User: A glutamate on one helix of the target, a cyanobacterial isopropylmalate/homocitrate/citramalate synthase, accepts hydrogen bonds from this nanobody's CDR2 loop.

The target sequence is: MEKEDFLYPRSRYYGQVKPENLVFNANLQEFAQKVNLICNLETGGKITTIEAYEEIKALWKELKKSKNSLQIDQDSSEGDTGNT

The starting nanobody is: EVQLVESGGGLVKPGGSLRLSCAASGFTLSTKGNAWFRQAPGKEREFVSAISSLGITFYADSVKGRFTISRDNAKNSLYLQMNSLRAEDTAVYYCAASKSSPNLIRTAEDYDYWGQGTLVTVSS

Modelled complex:
Amino acid sequence: MEKEDFLYPRSRYYGQVKPENLVFNANLQEFAQKVNLICNLETGGKITTIEAYEEIKALWKELKKSKNSLQIDQDSSEGDTGNT
Amino acid sequence: EVQLVESGGGLVKPGGSLRLSCAASGFTLSTKGNAWFRQAPGKEREFVSAISSLGITFYADSVKGRFTISRDNAKNSLYLQMNSLRAEDTAVYYCAASKSSPNLIRTAEDYDYWGQGTLVTVSS
Repeated sequence: MEKEDFLYPRSRYYGQVKPENLVFNANLQEFAQKVNLICNLETGGKITTIEAYEEIKALWKELKKSKNSLQIDQDSSEGDTGNT
Repeated sequence: EVQLVESGGGLVKPGGSLRLSCAASGFTLSTKGNAWFRQAPGKEREFVSAISSLGITFYADSVKGRFTISRDNAKNSLYLQMNSLRAEDTAVYYCAASKSSPNLIRTAEDYDYWGQGTLVTVSS
């Protein structure tokens, strides 16, 4: 017996999950490309190491806000809306 | 000062087309997420379409295939091409932009800058 089906506590977790996942995937790819750009700028001396860190931190905060707004939690919602 | 100014609304017959424009000043549209929303009389503002800083687009199901969002970075302007218009498309259309996020955003409250709106009336 696999209790994994029971540990997928919502056999239908999000109902119409597809649009939210498409949007979040796009935002995740946006994040990855911008992190790469920030790394390139830091390597080239255009920004400092601390500036690069703070820019990535800001991008992460926006990605987290996107996750919360789209309710991308796999099981239960966290209940945490993040930075609204 | 940051401003978004919509134009291009008007009266059009069902099946017709309109192109909405949104000119931004005081900030750069292309580095942030932008969107169109609309509000029909007596209804809440609803999401129409969004574009990310990298140019990725997303549409509400009700307009998919009929509307096209685009951005002209040289003119710092956002556009919505609306084809095959229907009576239910009648609404005030709003341009919106995020102050900080490069992302696709579907939630109106997460946008910081808003235009005044332009009225689109689709009437037979």

How are replacements in this binder judged?

Model: Each candidate's predicted interface is compared with that of the best design so far, so structures and outcomes alike are computed, not measured. Numbering is sequential along each chain and follows no antibody scheme. That glutamate is the target's Glu30.

User: The binder's Leu54, in CDR2, lies against target Glu30 and Gln33. Its Asn103, in CDR3, touches target Asn27 and hydrogen-bonds to the backbone of Glu62. What do L54K and N103T do together?

Model: They are predicted to impair binding severely. The candidate cannot be placed reliably on the target, so its contacts are unknown and the blame cannot be divided.

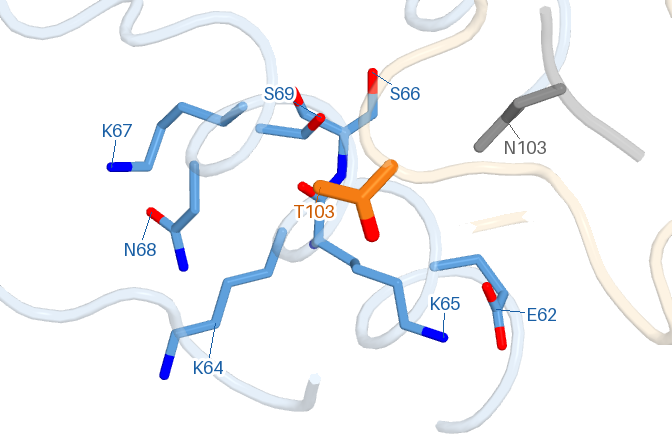
N103T is shown with target Glu62, Lys65 and Ser69, the old side chain in gray, the new in orange and target residues in blue. Only one of the repeated predictions is pictured each time, with dashes for its possible hydrogen bonds; a bond that most other predictions lack is treated as absent in the text.

User: What about L54Y alone, replacing that leucine beside target Glu30 and Gln33?

Model: Predicted affinity decreases sharply, again with no dependable pose. An aromatic ring may be too bulky or rigid for the leucine's place.

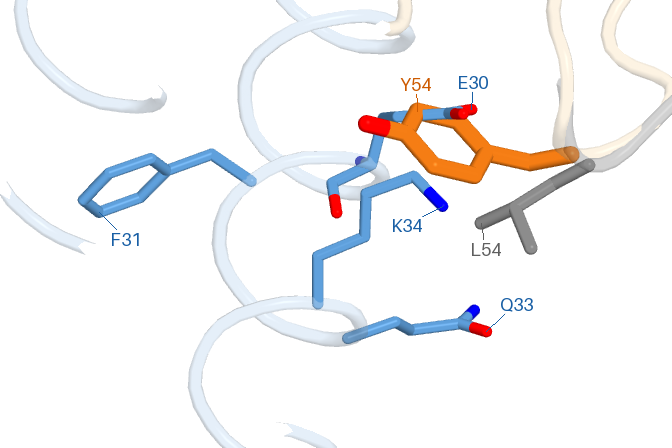
L54Y is shown with target Glu30, Gln33 and Lys34.

User: And N103F, replacing the asparagine that reaches target Asn27 and Glu62?

Model: The modelled interface improves greatly, and N103F is carried forward. Phe103 nestles among target Asn27, Glu30, Phe31, Leu59, Glu62 and Leu63. The ring probably fills a partly hydrophobic pocket between helices, and this burial appears to outweigh the loss of the asparagine's hydrogen bond and one from binder Ser53 to target Glu30.

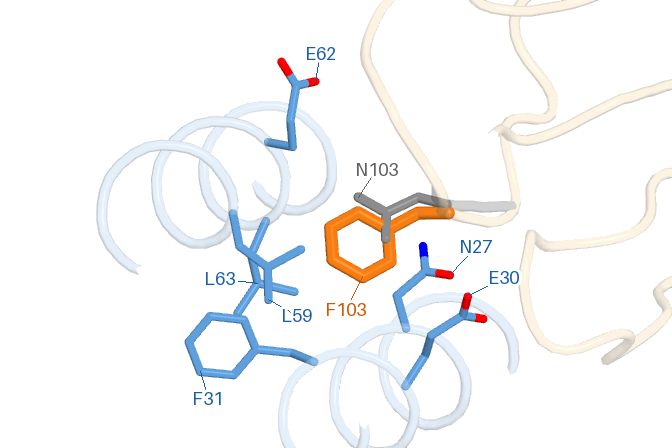
N103F is shown with target Asn27, Glu30, Phe31, Leu59, Glu62 and Leu63.

User: S52M, F103W and T107S change that ring along with binder Ser52 and Thr107, which hydrogen-bond to target Glu30 and Ser69 respectively. What follows?

Model: The combination is computed to be highly unfavorable, and no trustworthy pose emerges. Methionine lacks serine's hydroxyl and tryptophan may crowd the pocket, but this candidate cannot separate those effects.

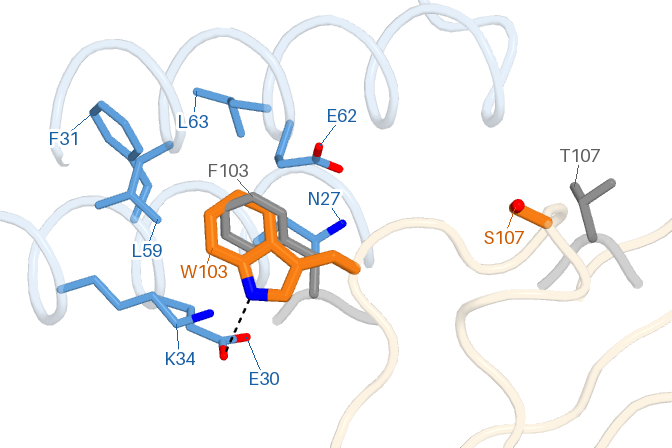
F103W and T107S are shown with target Asn27, Phe31, Leu59 and Leu63.

User: Binder Leu54 now touches target Glu30, Gln33 and Lys34, binder Thr57 has no lasting contact, and binder Ser100 hydrogen-bonds to target Glu62. How do L54Y, T57K and S100R fare?

Model: They are predicted to weaken binding greatly. Tyr54 keeps the backbone hydrogen bond to target Glu30 and reaches Arg10 but leaves Lys34. Arg100 rests on target Glu62 without a hydrogen bond, and Lys57 stays uninvolved. The tyrosine's earlier result makes it a suspect, though the lost bond may also matter.

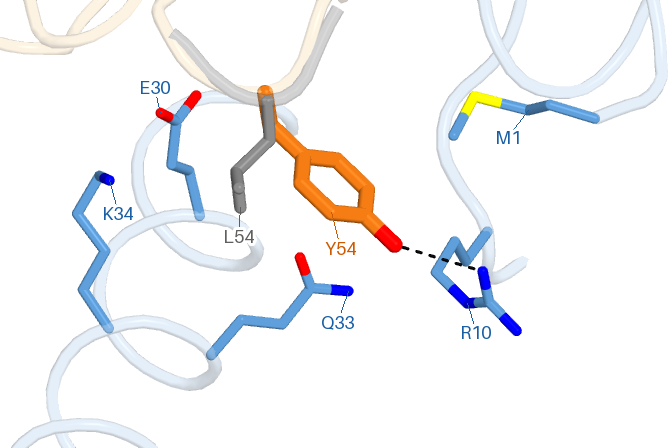
L54Y is shown with target Arg10, Glu30, Gln33 and Lys34.

User: What of T57V, F103R and T107Q, which alter the uninvolved threonine, the pocket ring and the partner of target Ser69?

Model: The modelled interface deteriorates badly, leaving the binder's placement uncertain. Burying a charged arginine among nonpolar side chains is a plausible cause, though it is not isolated here.

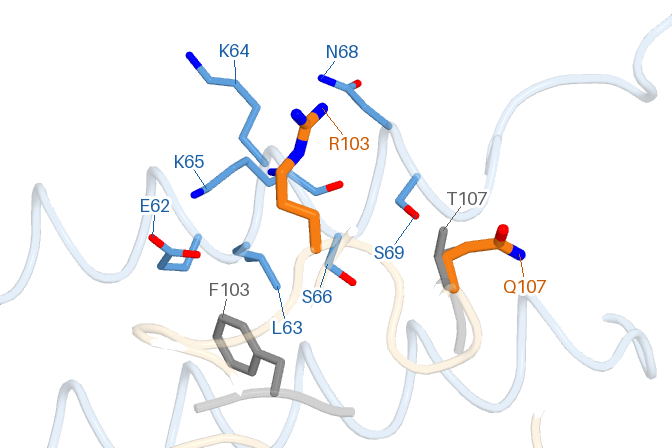
F103R and T107Q are shown with target Glu62, Leu63 and Ser69.

User: In CDR3, Pro102 touches target Lys34, Leu59 and Glu62, binder Arg106 touches target Val23, and binder Ala108 has no regular partner. What happens with P102V, R106I and A108P?

Model: Predicted affinity increases, and all three replacements join Phe103 in the best design so far. Val102 keeps only target Lys34, Ile106 lies against target Val23 and Leu70, and Pro108 stays off the interface. Isoleucine plausibly suits that nonpolar patch better than arginine does, but the gain belongs to the group.

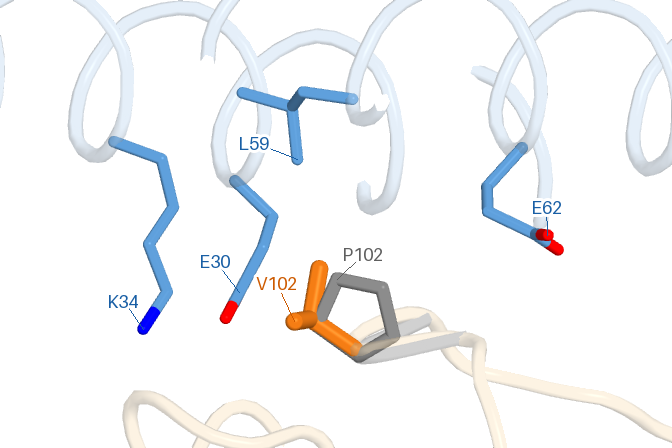
P102V is shown with target Lys34, Leu59 and Glu62.

User: The binder's Phe58, in CDR2, covers target Pro19 and Val23. What does F58R do?

Model: It is predicted to impair binding heavily. Arg58 only grazes target Leu22 and Ala26. This stretch of helix is hydrophobic, so a charged side chain is probably a poor substitute for the ring.

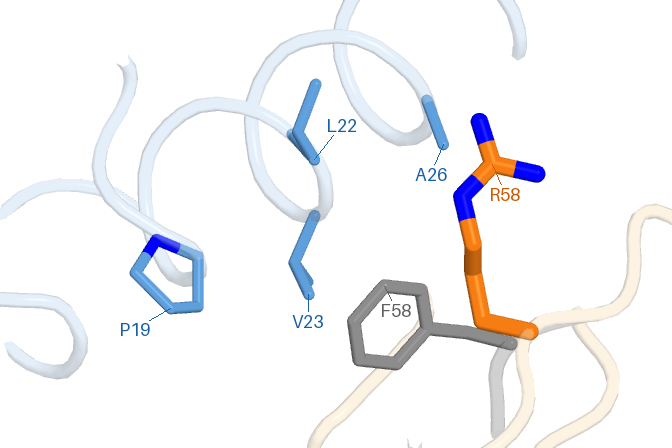
F58R is shown with target Pro19, Leu22, Val23 and Ala26.

User: And L54V, where the leucine spans target Glu30, Gln33 and Lys34?

Model: Predicted affinity decreases steeply. Val54 touches only target Glu30 and loses the backbone hydrogen bond to it. Binder Ser53 switches a hydrogen bond from target Lys34 to Glu30, while binder Leu104 gains contact with target Val23. Valine seems too short to cover the same surface, so hydrophobicity alone is unlikely to be enough.

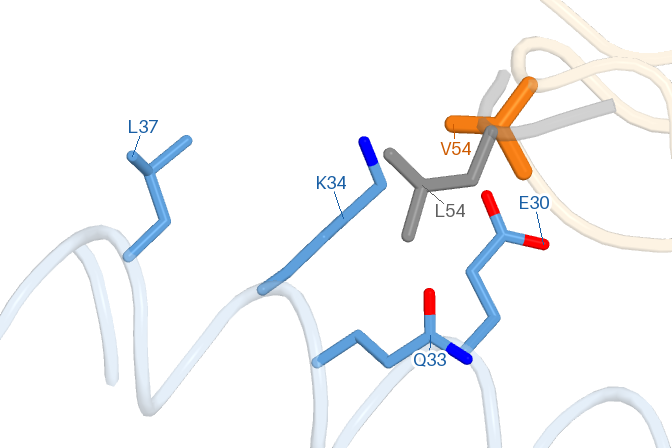
L54V is shown with target Glu30, Gln33, Lys34 and Leu37.

User: Ser101 in CDR3 sits against target Glu62. How does S101M compare?

Model: It is computed to be unfavorable. Met101 contacts target Lys65 instead, and target Glu62 trades its hydrogen bond with binder Ser100 for one with the backbone of binder Val102. The longer side chain may shift how the loop sits.

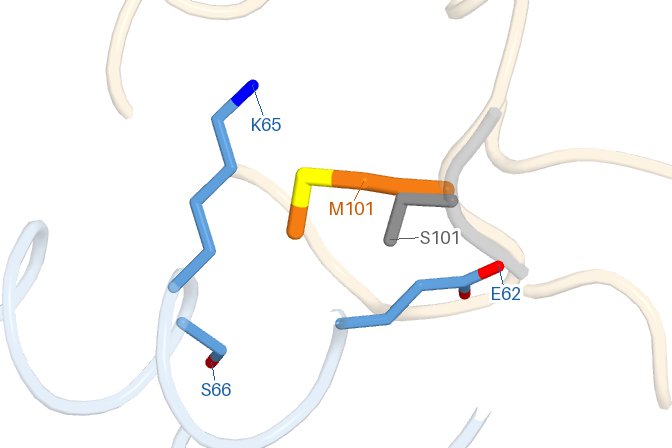
S101M is shown with target Glu62, Lys65 and Ser66.

User: What about T107Q, given the threonine's hydrogen bond to target Ser69?

Model: Predicted affinity is essentially unchanged, so the threonine stays. Gln107 merely brushes target Ser69 and Leu70, which suggests that the hydrogen bond contributes little.

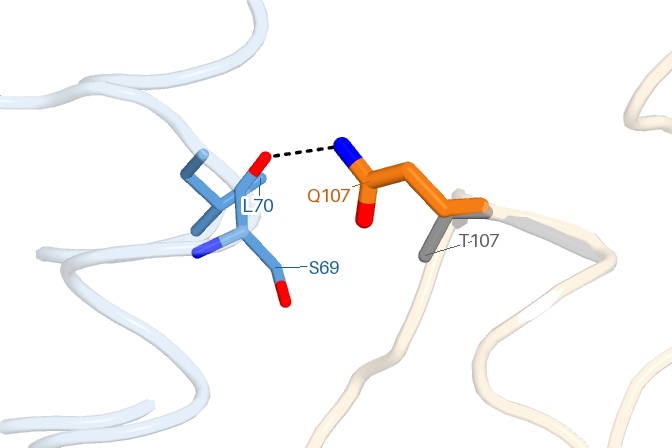
T107Q is shown with target Ser69 and Leu70.

User: L54R puts a positive charge where the leucine meets target Glu30, Gln33 and Lys34. What is the result?

Model: The modelled interface deteriorates. Arg54 keeps the backbone hydrogen bond and forms a salt bridge with target Glu30, but it no longer touches Lys34, and binder Thr107 loses its bond to target Ser69. The charge pair apparently does not repay the loss of leucine's fit, perhaps because the target's lysine is also positive.

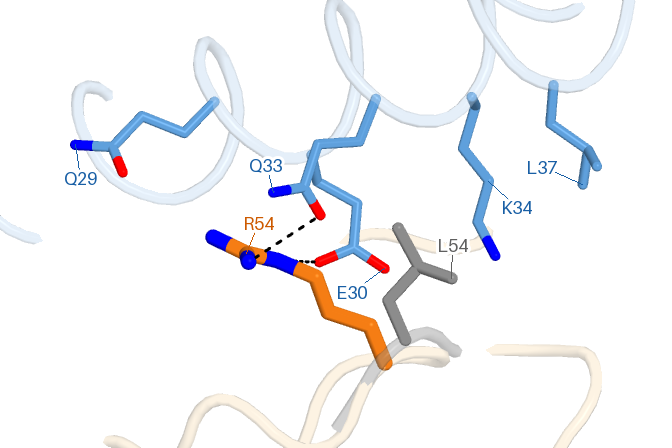
L54R is shown with target Glu30, Gln33 and Lys34.

User: What does F103W do alone, at the ring surrounded by target Phe31, Leu59 and Leu63?

Model: It is predicted to weaken binding drastically. No reliable pose is available to inspect, but the pocket probably accepts a phenyl ring more readily than the larger indole. This could also account for the earlier combination containing F103W.

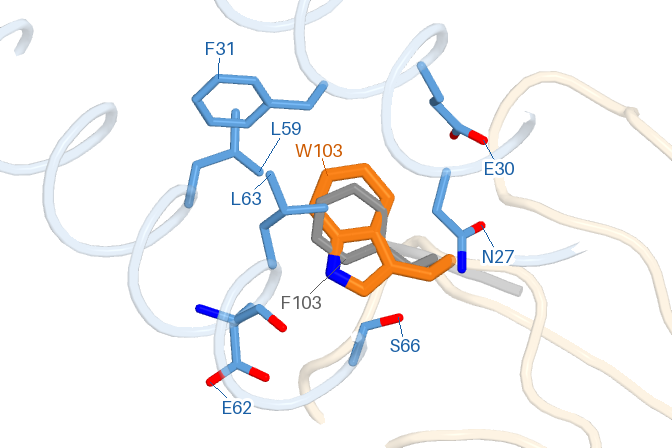
F103W is shown with target Asn27, Phe31, Leu59 and Leu63.

User: Binder Ser53 hydrogen-bonds to target Lys34, and binder Phe103 occupies the pocket. What about S53D with F103D?

Model: The pair is computed to be strongly unfavorable, with no convincing placement on the target. Besides removing the ring, it would bring negative charges near target Glu30 and Glu62, so lost burial and repulsion may both contribute.

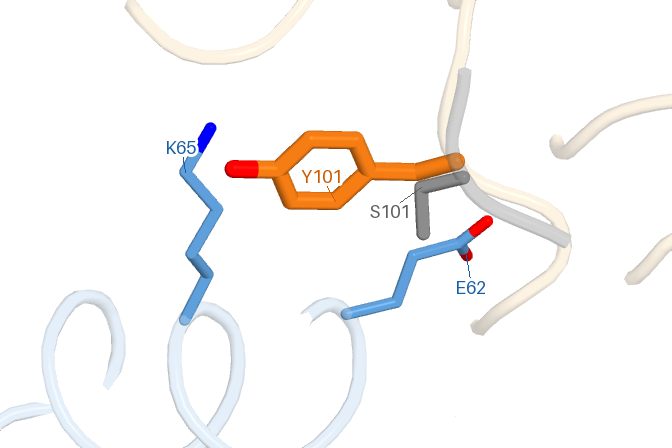
S101Y is shown with target Glu62 and Lys65.

User: Before the aspartate pair, how does S101Y compare, replacing the serine beside target Glu62?

Model: Predicted affinity decreases greatly. Like methionine, Tyr101 moves to target Lys65, and target Glu62 again exchanges binder Ser100 for the backbone of binder Val102. The shared pattern suggests that bulky side chains here disturb the loop.

User: And S100G, V102G and Y111L, also ahead of that pair? Binder Ser100 bonds to target Glu62, binder Val102 touches target Lys34, and binder Tyr111 has no lasting contact.

Model: Together they are predicted to impair binding. Gly100 loses its partner, Gly102 only skims target Glu30 and Lys34, and Leu111 stays uninvolved, although binder Ser53 gains a hydrogen bond to target Glu30. The glycines remove contacts and may loosen CDR3, but their shares are unresolved.

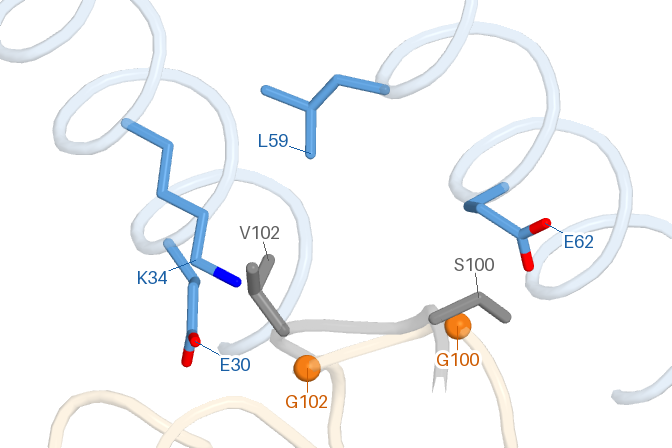
V102G and S100G are shown with target Glu30, Lys34, Leu59 and Glu62.

User: Returning to S53D with F103D, can either aspartate be singled out?

Model: No, because neither is tried alone. Neither is carried forward.

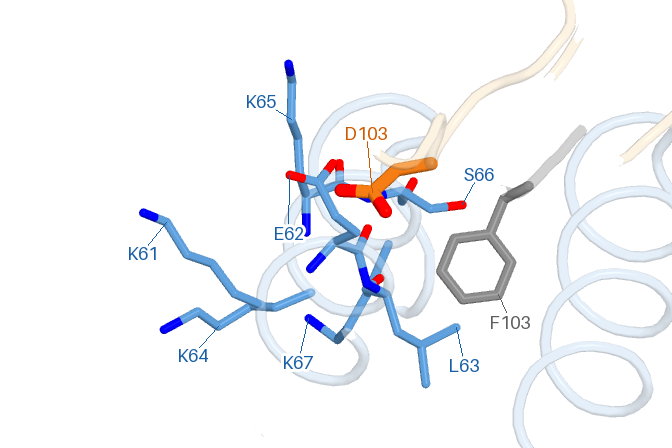
F103D is shown with target Glu62, Leu63 and Lys65.

User: L54V, S101R and F103R replace the leucine over target Glu30, the serine beside target Glu62 and the pocket ring. How does that candidate fare?

Model: The modelled interface deteriorates severely, and the pose is too uncertain to read. L54V is already unfavorable alone, and the arginines may add crowding and a buried charge.

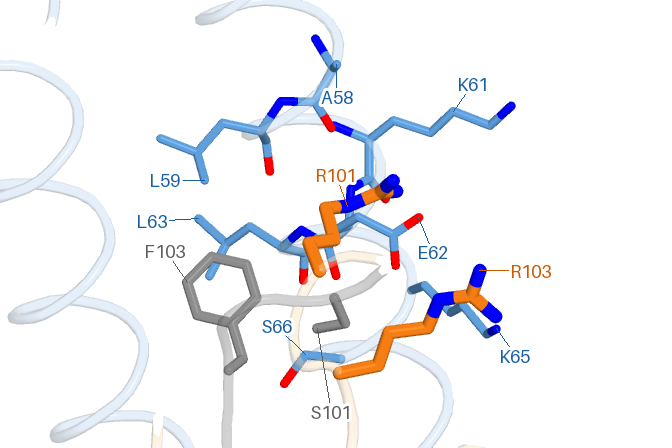
F103R and S101R are shown with target Leu59, Glu62, Leu63 and Lys65.

User: Binder Val102 touches target Lys34, and binder Thr107 bonds to target Ser69. What do V102P and T107Y do?

Model: They are predicted to strengthen binding, and both are kept. The restored Pro102 meets target Lys34, Leu59 and Glu62, while Tyr107 hydrogen-bonds to target Glu20 and leans on Leu70. Binder Ile56 gains contact with target Glu30, and binder Ser101 loses contact with target Glu62. Proline's broader packing and tyrosine's reach may both help, but neither is isolated.

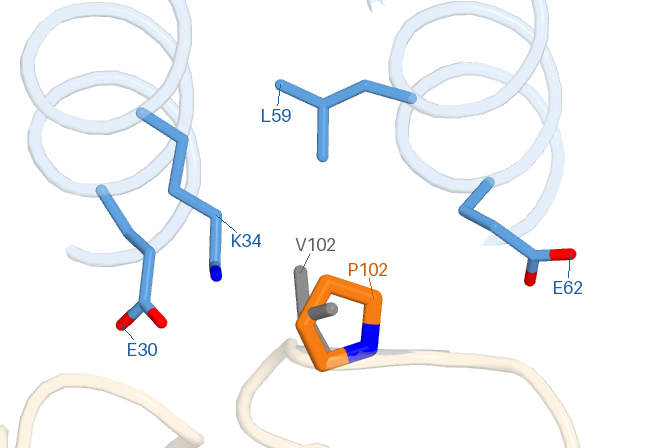
V102P is shown with target Lys34, Leu59 and Glu62.

User: Binder Ile56 touches target Glu30, the backbone of binder Leu104 bonds to target Asn27, and binder Tyr107 engages target Glu20 and Leu70. What about I56L, L104V and Y107E?

Model: This set is computed to be very unfavorable. Leu56 touches target Ala26 and Glu30, and Val104 keeps the backbone bond while touching target Val23. Glu107 loses both of the tyrosine's partners and hardly reaches target Ser69. That loss, perhaps with repulsion from target Glu20, is a likely contributor, though the other replacements may share the cost.

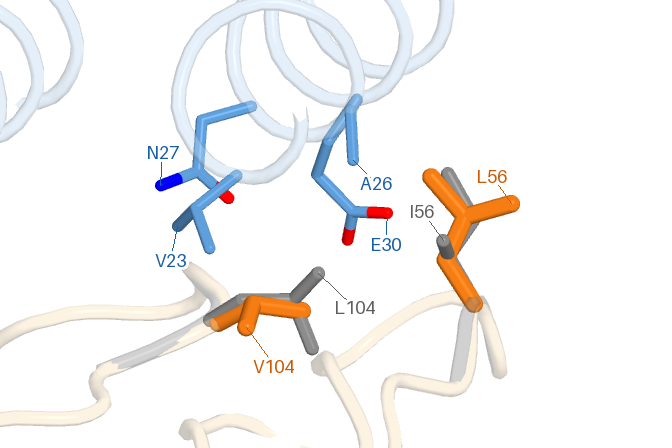
I56L and L104V are shown with target Val23, Ala26, Asn27 and Glu30.

User: Which design ranks highest overall?

Model: The one carrying N103F, R106I, T107Y and A108P, with Pro102 as at the start. Its interface is modelled with confidence, and its predicted binding is far better than the starting design's.

Its sequence is: EVQLVESGGGLVKPGGSLRLSCAASGFTLSTKGNAWFRQAPGKEREFVSAISSLGITFYADSVKGRFTISRDNAKNSLYLQMNSLRAEDTAVYYCAASKSSPFLIIYPEDYDYWGQGTLVTVSS

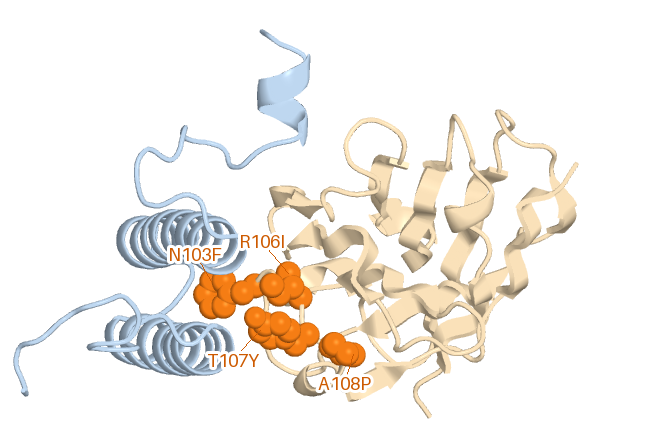
The whole final complex is shown with the target in pale blue, the binder in pale orange and side chains that differ from the start as orange spheres.

User: What does this target want from a binder?

Model: The predictions most clearly favor phenylalanine at binder position 103, in the pocket lined by target Phe31, Leu59 and Leu63. In CDR2, they favor Leu54 across target Glu30, Gln33 and Lys34, and Phe58 on target Leu22 and Val23. Hydrogen bonds surround this packing, from binder Ser52 and Ser53 to target Glu30 and Lys34 respectively, from binder Ser100 to target Glu62, and from the backbone of binder Leu104 to target Asn27. The binder's Pro102, Ile106 and Tyr107 extend the interface, the last two around target Leu70, although their support comes only from combined replacements.

The predictions argue against tryptophan, and probably charge, at binder position 103, against valine, tyrosine or arginine at 54, against arginine at 58, and against bulk at 101. At both 54 and 103, a nonpolar side chain of the right shape is favored over an alternative that offers a salt bridge or hydrogen bond.